Review of a minibinder designed against a DUF5082 domain-containing protein

The target was a DUF5082 domain-containing protein from Lachnospiraceae.

Target sequence: MGTSSDEQRRQRELQNARSQKSGYERERADKESTCRQNREKISRLKTVKSNLETQKAVAKGRYQSLKDYAESGSQFTEWTGNKSTKTANEFNSTIVPGYDTYVDRIDEILDAVCDEITRLENENMQLNGDILHLGSLINSLINTIEKLCN

Starting binder sequence: DEEIDDFFEDYREKLNKAEKDEDSEDDIDEYADLYEELKKFIEKNAEDDFLKELIEKANKGFEKAKNKKEKIIILGIAFDLALYVYALILAS

All structures and binding outcomes described here were computed by a predictive model, and none was measured.

Gly61Ser + Glu70Asp reduced predicted binding relative to the starting design, which served as the initial reference. Binder Gly61 in helix 3 had only grazed target Trp79, and Glu70 in helix 4 had lightly brushed target Gln75, Phe76 and Trp79. The variant could not be placed reliably on the target, a result these faint contacts did not explain.

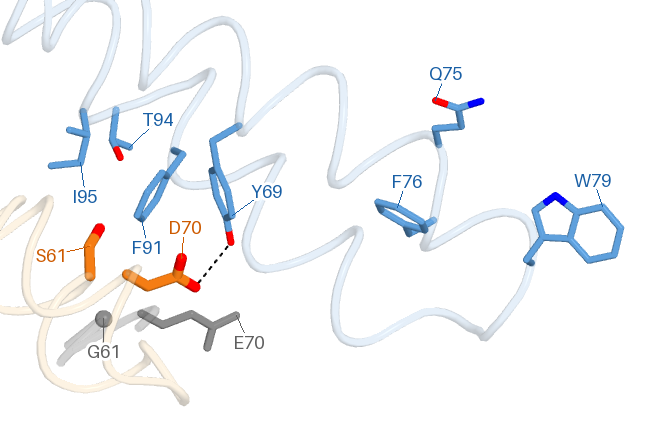
Gly61Ser + Glu70Asp near target Gln75, Phe76 and Trp79, with old side chains in gray, new ones in orange and target residues in blue. Dashes in these pictures mark polar contacts in a single prediction; some don't hold up in repeat predictions, and the text doesn't count them.

Ala65Ile + Leu81Tyr gave a poorer predicted binder. Binder Ala65, in a loop, had skimmed target Trp79, while Leu81 in helix 4 had rested against target Tyr102. No dependable complex emerged. A bulky tyrosine may have crowded the target's ring, although neither edit was tested alone.

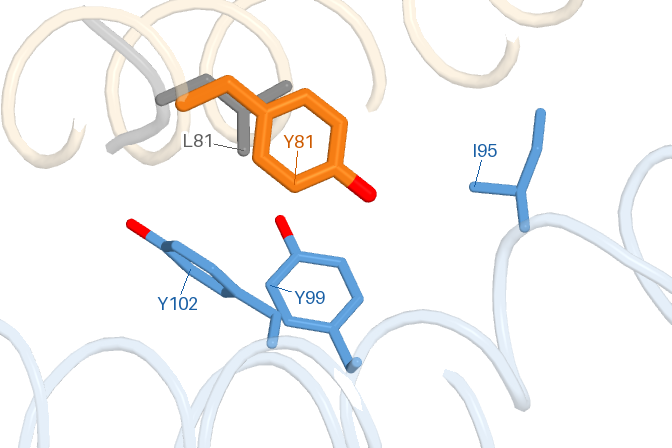
Leu81Tyr beside target Ile95, Tyr99 and Tyr102.

Phe50His + Asp80Lys was predicted to be damaging and left the binding mode uncertain. Binder Phe50 in helix 3 had covered target Gly98, Thr101, Tyr102 and Arg105. In helix 4, Asp80 had hydrogen-bonded to target Gln55 and Tyr99 and formed a salt bridge with target Arg62. Lysine probably turned that attraction into repulsion, though the more polar histidine could also have contributed.

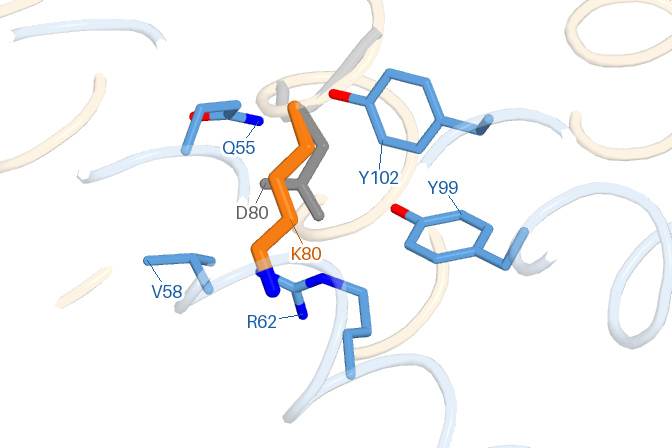
Asp80Lys, laid onto the reference pose, with target Gln55, Arg62, Tyr99 and Tyr102.

With Lys57Ala + Ile77Val, predicted binding was greatly improved, and this variant became the reference. Binder Ala57 in helix 3 gave up a salt bridge to target Glu90 but stayed against target Thr94 and Ile95. In helix 4, Val77 kept its contacts with target Leu66 and Tyr99 and added Ile95. Elsewhere, binder Lys69 reached target Tyr69, and binder Gly76 gained a backbone hydrogen bond to target Arg62. The smaller side chains may together have let the helices settle more snugly.

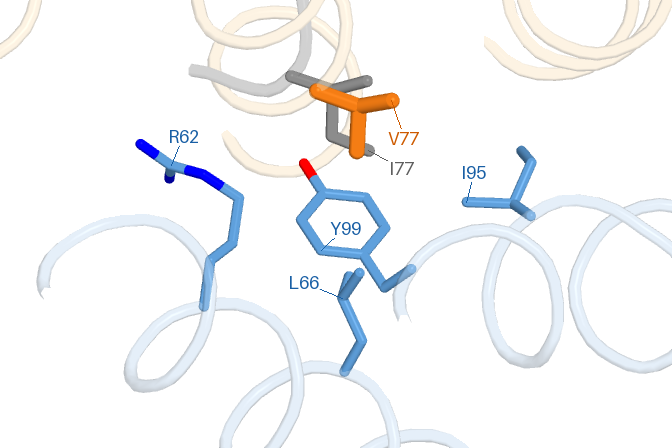
Ile77Val among target Arg62, Leu66, Ile95 and Tyr99.

Phe50Tyr + Ile73Leu produced a better predicted binder, and both edits were carried forward. Binder Tyr50 lost contact with target Thr101 and Tyr102 but hydrogen-bonded to the backbone of target Gly98, a bond the phenylalanine ring could not offer. Leu73 in helix 4 kept target Tyr69 and let go of Phe76, while binder Glu70 also came to rest on that tyrosine. The new hydrogen bond was a plausible contributor, but its effect was not isolated.

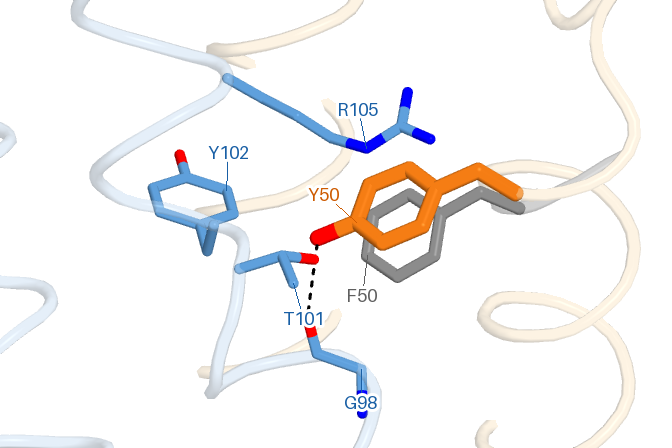
Phe50Tyr with target Gly98, Thr101, Tyr102 and Arg105.

Lys68Arg + Ile74Leu, both in helix 4, was inferior by the score. Binder position 68 had no stable partner before or after, and position 74 met target Phe91 with either side chain. Farther away, binder Tyr50 lost its hydrogen bond and packing with target Gly98 and met Tyr102 instead. Leucine's different branching may have shifted the fit, but the local contacts gave no clear reason.

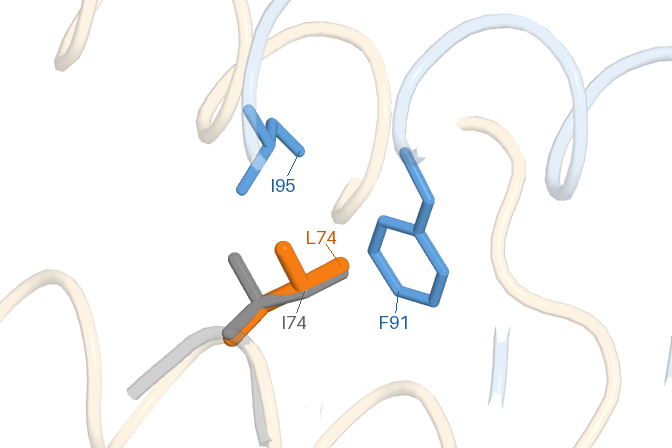
Ile74Leu next to target Phe91 and Ile95.

Asp1Gly + Glu53Thr + Leu83Asn + Leu90Arg reduced predicted binding. The binder's N-terminal residue lost a salt bridge to target Arg44, while position 53 in helix 3 remained marginal. In helix 4, Asn83 still met target Gln55, but Arg90 only grazed target Val48, against which leucine had packed. Binder Asp80 also lost its hydrogen bond to target Gln55. Polar replacements for the leucines probably suited this largely nonpolar stretch less well.

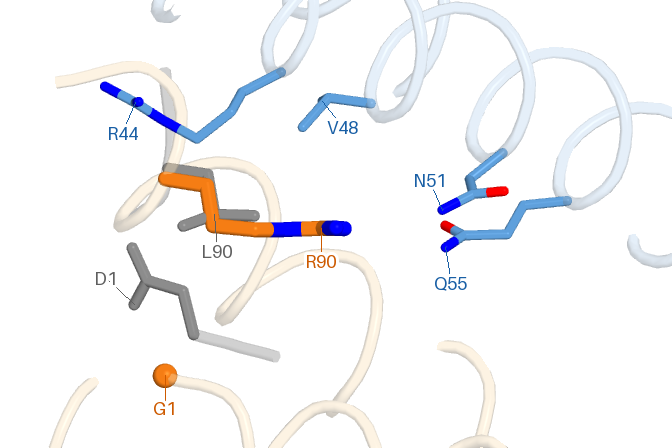
Leu90Arg + Asp1Gly with target Arg44, Val48 and Asn51.

Leu15Arg + Tyr50His + Ala57Asp + Lys64Arg made a far poorer predicted binder. Binder Arg15 in helix 1 brought a positive charge close to target Arg62, and binder Asp57 put a negative one near target Glu90 while losing touch with Ile95. By contrast, binder His50 preserved the hydrogen bond to target Gly98, and binder Arg64 the salt bridge to target Glu90. Repulsion between like charges was the likeliest cause.

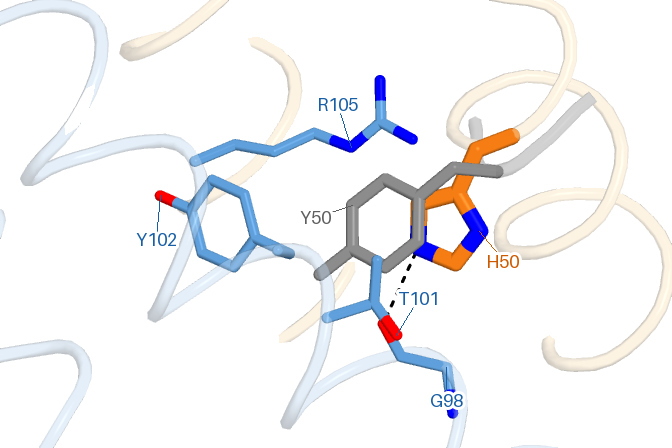
Tyr50His beside target Gly98, Thr101 and Arg105.

Asp48Glu + Leu54Val + Ala58Leu + Gly61Asn was predicted to be highly advantageous and became the reference. Glu48, in a binder loop, maintained the salt bridge to target Arg105. Along helix 3, Val54 stayed on target Gly98 but left Thr94, Leu58 packed against target Ile95 where alanine had scarcely reached, and Asn61 hydrogen-bonded to target Glu90 and lay against Phe91. Binder Arg12 also gained a hydrogen bond to target Asn51. Better filling along this helix apparently outweighed the losses, which included the hydrogen bond from binder Tyr50.

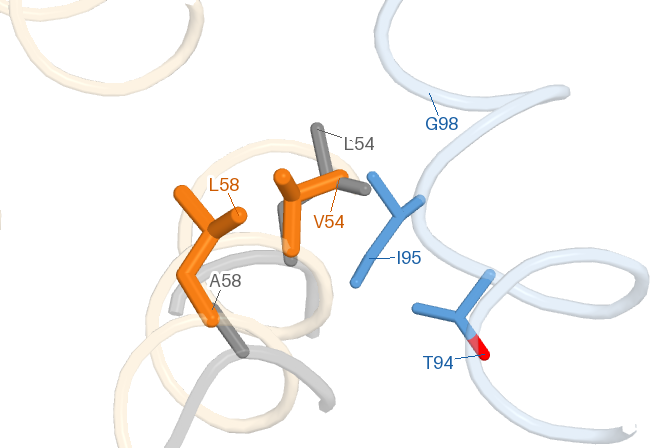
Leu54Val + Ala58Leu facing target Thr94, Ile95 and Gly98.

Asp1Ser + Ala91Leu left predicted binding essentially unchanged, so the reference stood. Binder Ser1 shed what had become a faint contact with target Arg44. At the end of helix 4, Leu91 retained target Ala112 and Val113 and extended to Glu116. Binder Ala87 lost target Leu52, however, which may have offset the added reach.

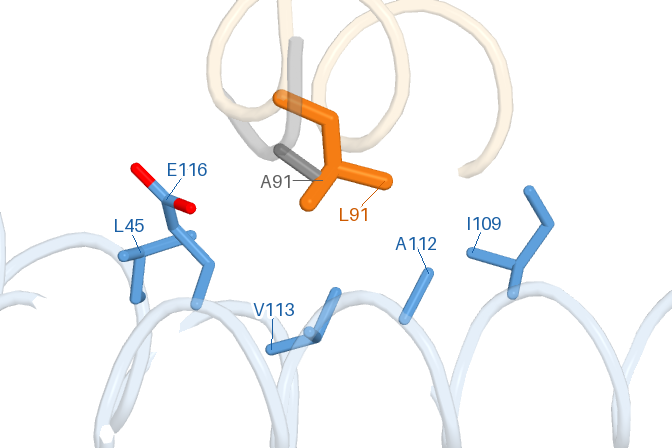
Ala91Leu near target Ala112, Val113 and Glu116.

Under Asp1Tyr + Glu53Arg + Leu73Phe + Leu90Tyr, predicted binding was sharply reduced. Binder positions 1 and 53 made little or no contact. Binder Phe73 added target Leu66 and Phe76, while binder Tyr90 gained target Thr47 but lost Leu45 and a backbone hydrogen bond to Lys41. The hydrogen bonds from binder Arg12 and Glu70 to target Asn51 and Tyr69, respectively, also disappeared. The larger rings may have made their new contacts at the expense of the surrounding fit.

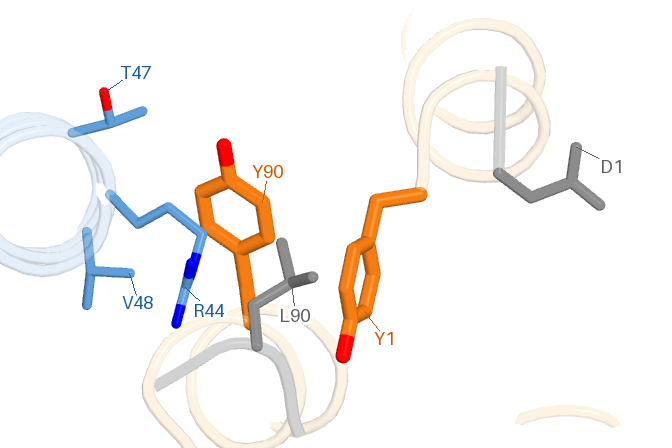
Leu90Tyr + Asp1Tyr with target Arg44, Thr47 and Val48, the old binder laid onto the new pose.

Phe79Tyr + Ala91Leu was predicted to be tolerated, with no clear gain, and was not kept. Binder position 79 in helix 4 lay against target Gln55 with either ring, and the added hydroxyl found no hydrogen-bond partner on the target. Binder Leu91 picked up target Ile109 and Glu116, but binder Ala87 again lost target Leu52, suggesting that bulk at the helix end merely traded contacts.

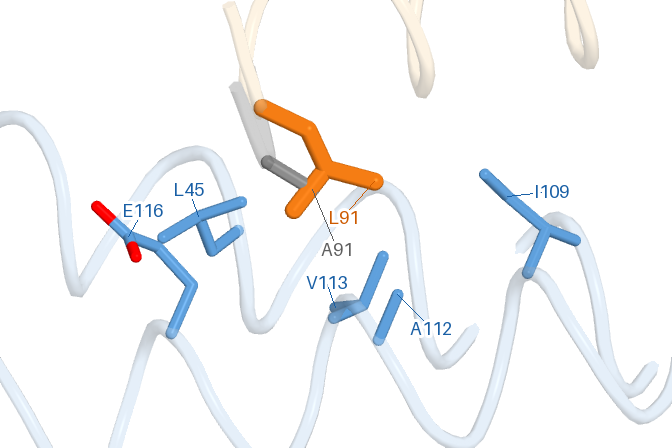
Ala91Leu with target Ile109, Ala112, Val113 and Glu116.

Asp1Ser + Asn61Gln + Glu70Asp + Phe79Tyr was about level with the reference by the score and was set aside. Binder Gln61 stayed against target Phe91 and moved its hydrogen bond from target Glu90 to the backbone of Thr87. The shorter binder Asp70 still touched target Tyr69 but no longer hydrogen-bonded to it, and the other edits changed little. Neither of the original hydrogen bonds therefore seemed indispensable.

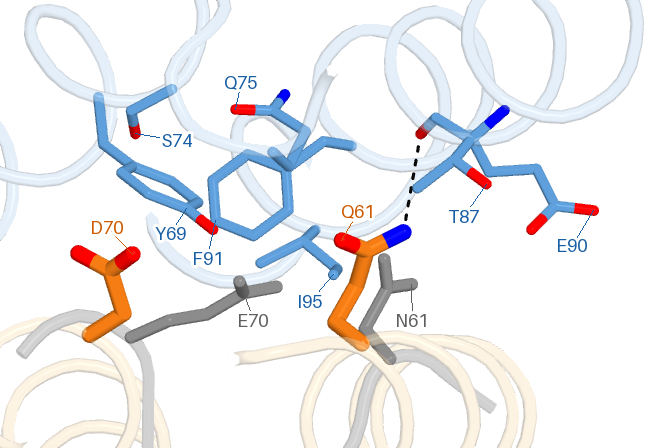
Asn61Gln + Glu70Asp among target Tyr69, Thr87, Glu90 and Phe91.

Val54Gly + Asn61Tyr + Asp80Val + Leu88Trp was predicted to be severely damaging, and the binder shifted on the target. Binder Gly54, Tyr61 and Trp88 held no stable contacts, whereas Leu88 in helix 4 had leaned on target Ile109. Binder Val80 met target Leu52, Gln55 and Ile106 but could not reproduce aspartate's bonds to target Gln55, Tyr99 and Arg62. Losing that polar network along with the nearby packing probably freed the binder to slide.

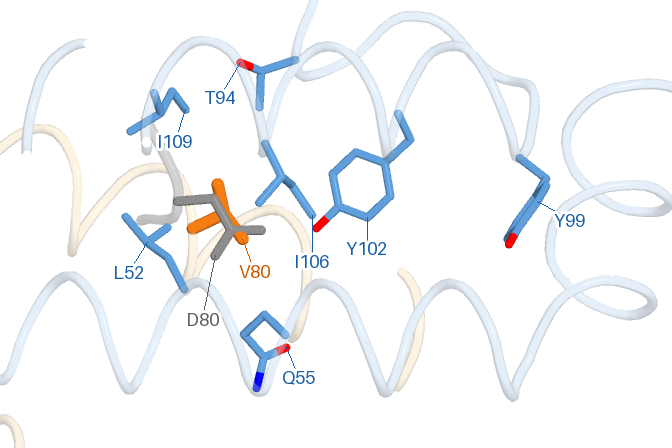
Asp80Val with target Leu52, Gln55, Tyr99 and Ile106.

Asp5Asn + Glu19Leu + Val54Leu + Ala87Lys was far inferior by the score and yielded no trustworthy complex. In helix 1, binder Asp5 had been peripheral, but Glu19 had formed a salt bridge with target Arg62. Ala87 in helix 4 had nestled among target Val48, Leu52 and Ile109, an unpromising place for a long, charged side chain. Since earlier references had accommodated Leu54, the lysine and the lost salt bridge were the stronger suspects.

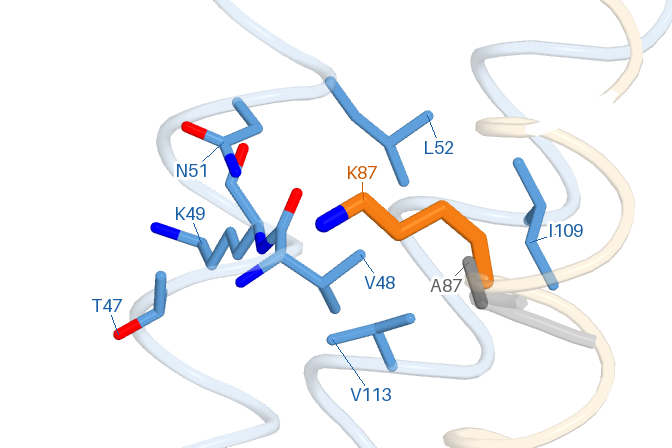
Ala87Lys, laid onto the reference pose, amid target Val48, Leu52 and Ile109.

The best design overall carried Asp48Glu + Phe50Tyr + Leu54Val + Lys57Ala + Ala58Leu + Gly61Asn + Ile73Leu + Ile77Val. It was a far better predicted binder than the start, and its interface was modelled with confidence.

Final binder sequence: DEEIDDFFEDYREKLNKAEKDEDSEDDIDEYADLYEELKKFIEKNAEEDYLKEVIEALNKNFEKAKNKKEKILILGVAFDLALYVYALILAS

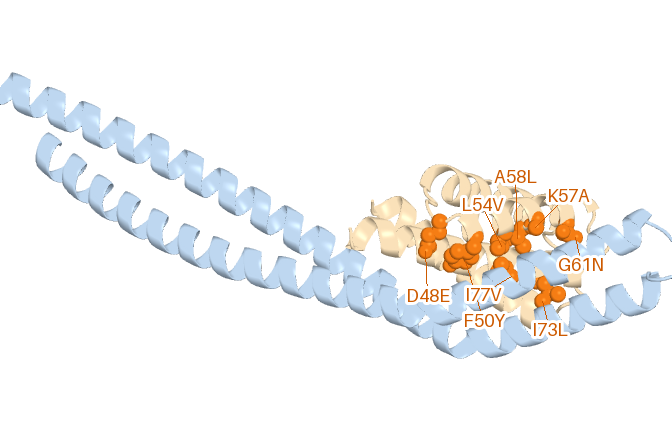
The whole final complex, with the target in pale blue, the binder in pale orange and side chains that differ from the start as orange spheres.

The predictions favored an interface carried by binder helices 3 and 4, with close nonpolar packing around a polar center. At that center, binder Asp80 engaged target Gln55, Tyr99 and Arg62, and binder Glu19 shared the arginine. Helix 4 did best with moderately sized aliphatic residues: Leu73 on target Tyr69, Ile74 on target Phe91, Val77 on target Leu66 and Tyr99, Leu81 on target Tyr102, and Leu90 on target Val48. A small Ala87, together with binder Tyr84 and Leu88, covered target Ile109. On helix 3, the preferred combination was Tyr50 and Val54 over target Gly98, a small Ala57 beside a larger Leu58 over target Ile95, and an amide at position 61. An acidic residue at binder position 48 paired with target Arg105.

Because edits always came in groups, these preferences remained inferences. The predictions disfavored variants that replaced binder Asp80, placed like charges near target Arg62 or Glu90, put positive charges at binder positions 87 or 90, or introduced aromatic bulk at binder positions 61, 73, 81, 88 or 90.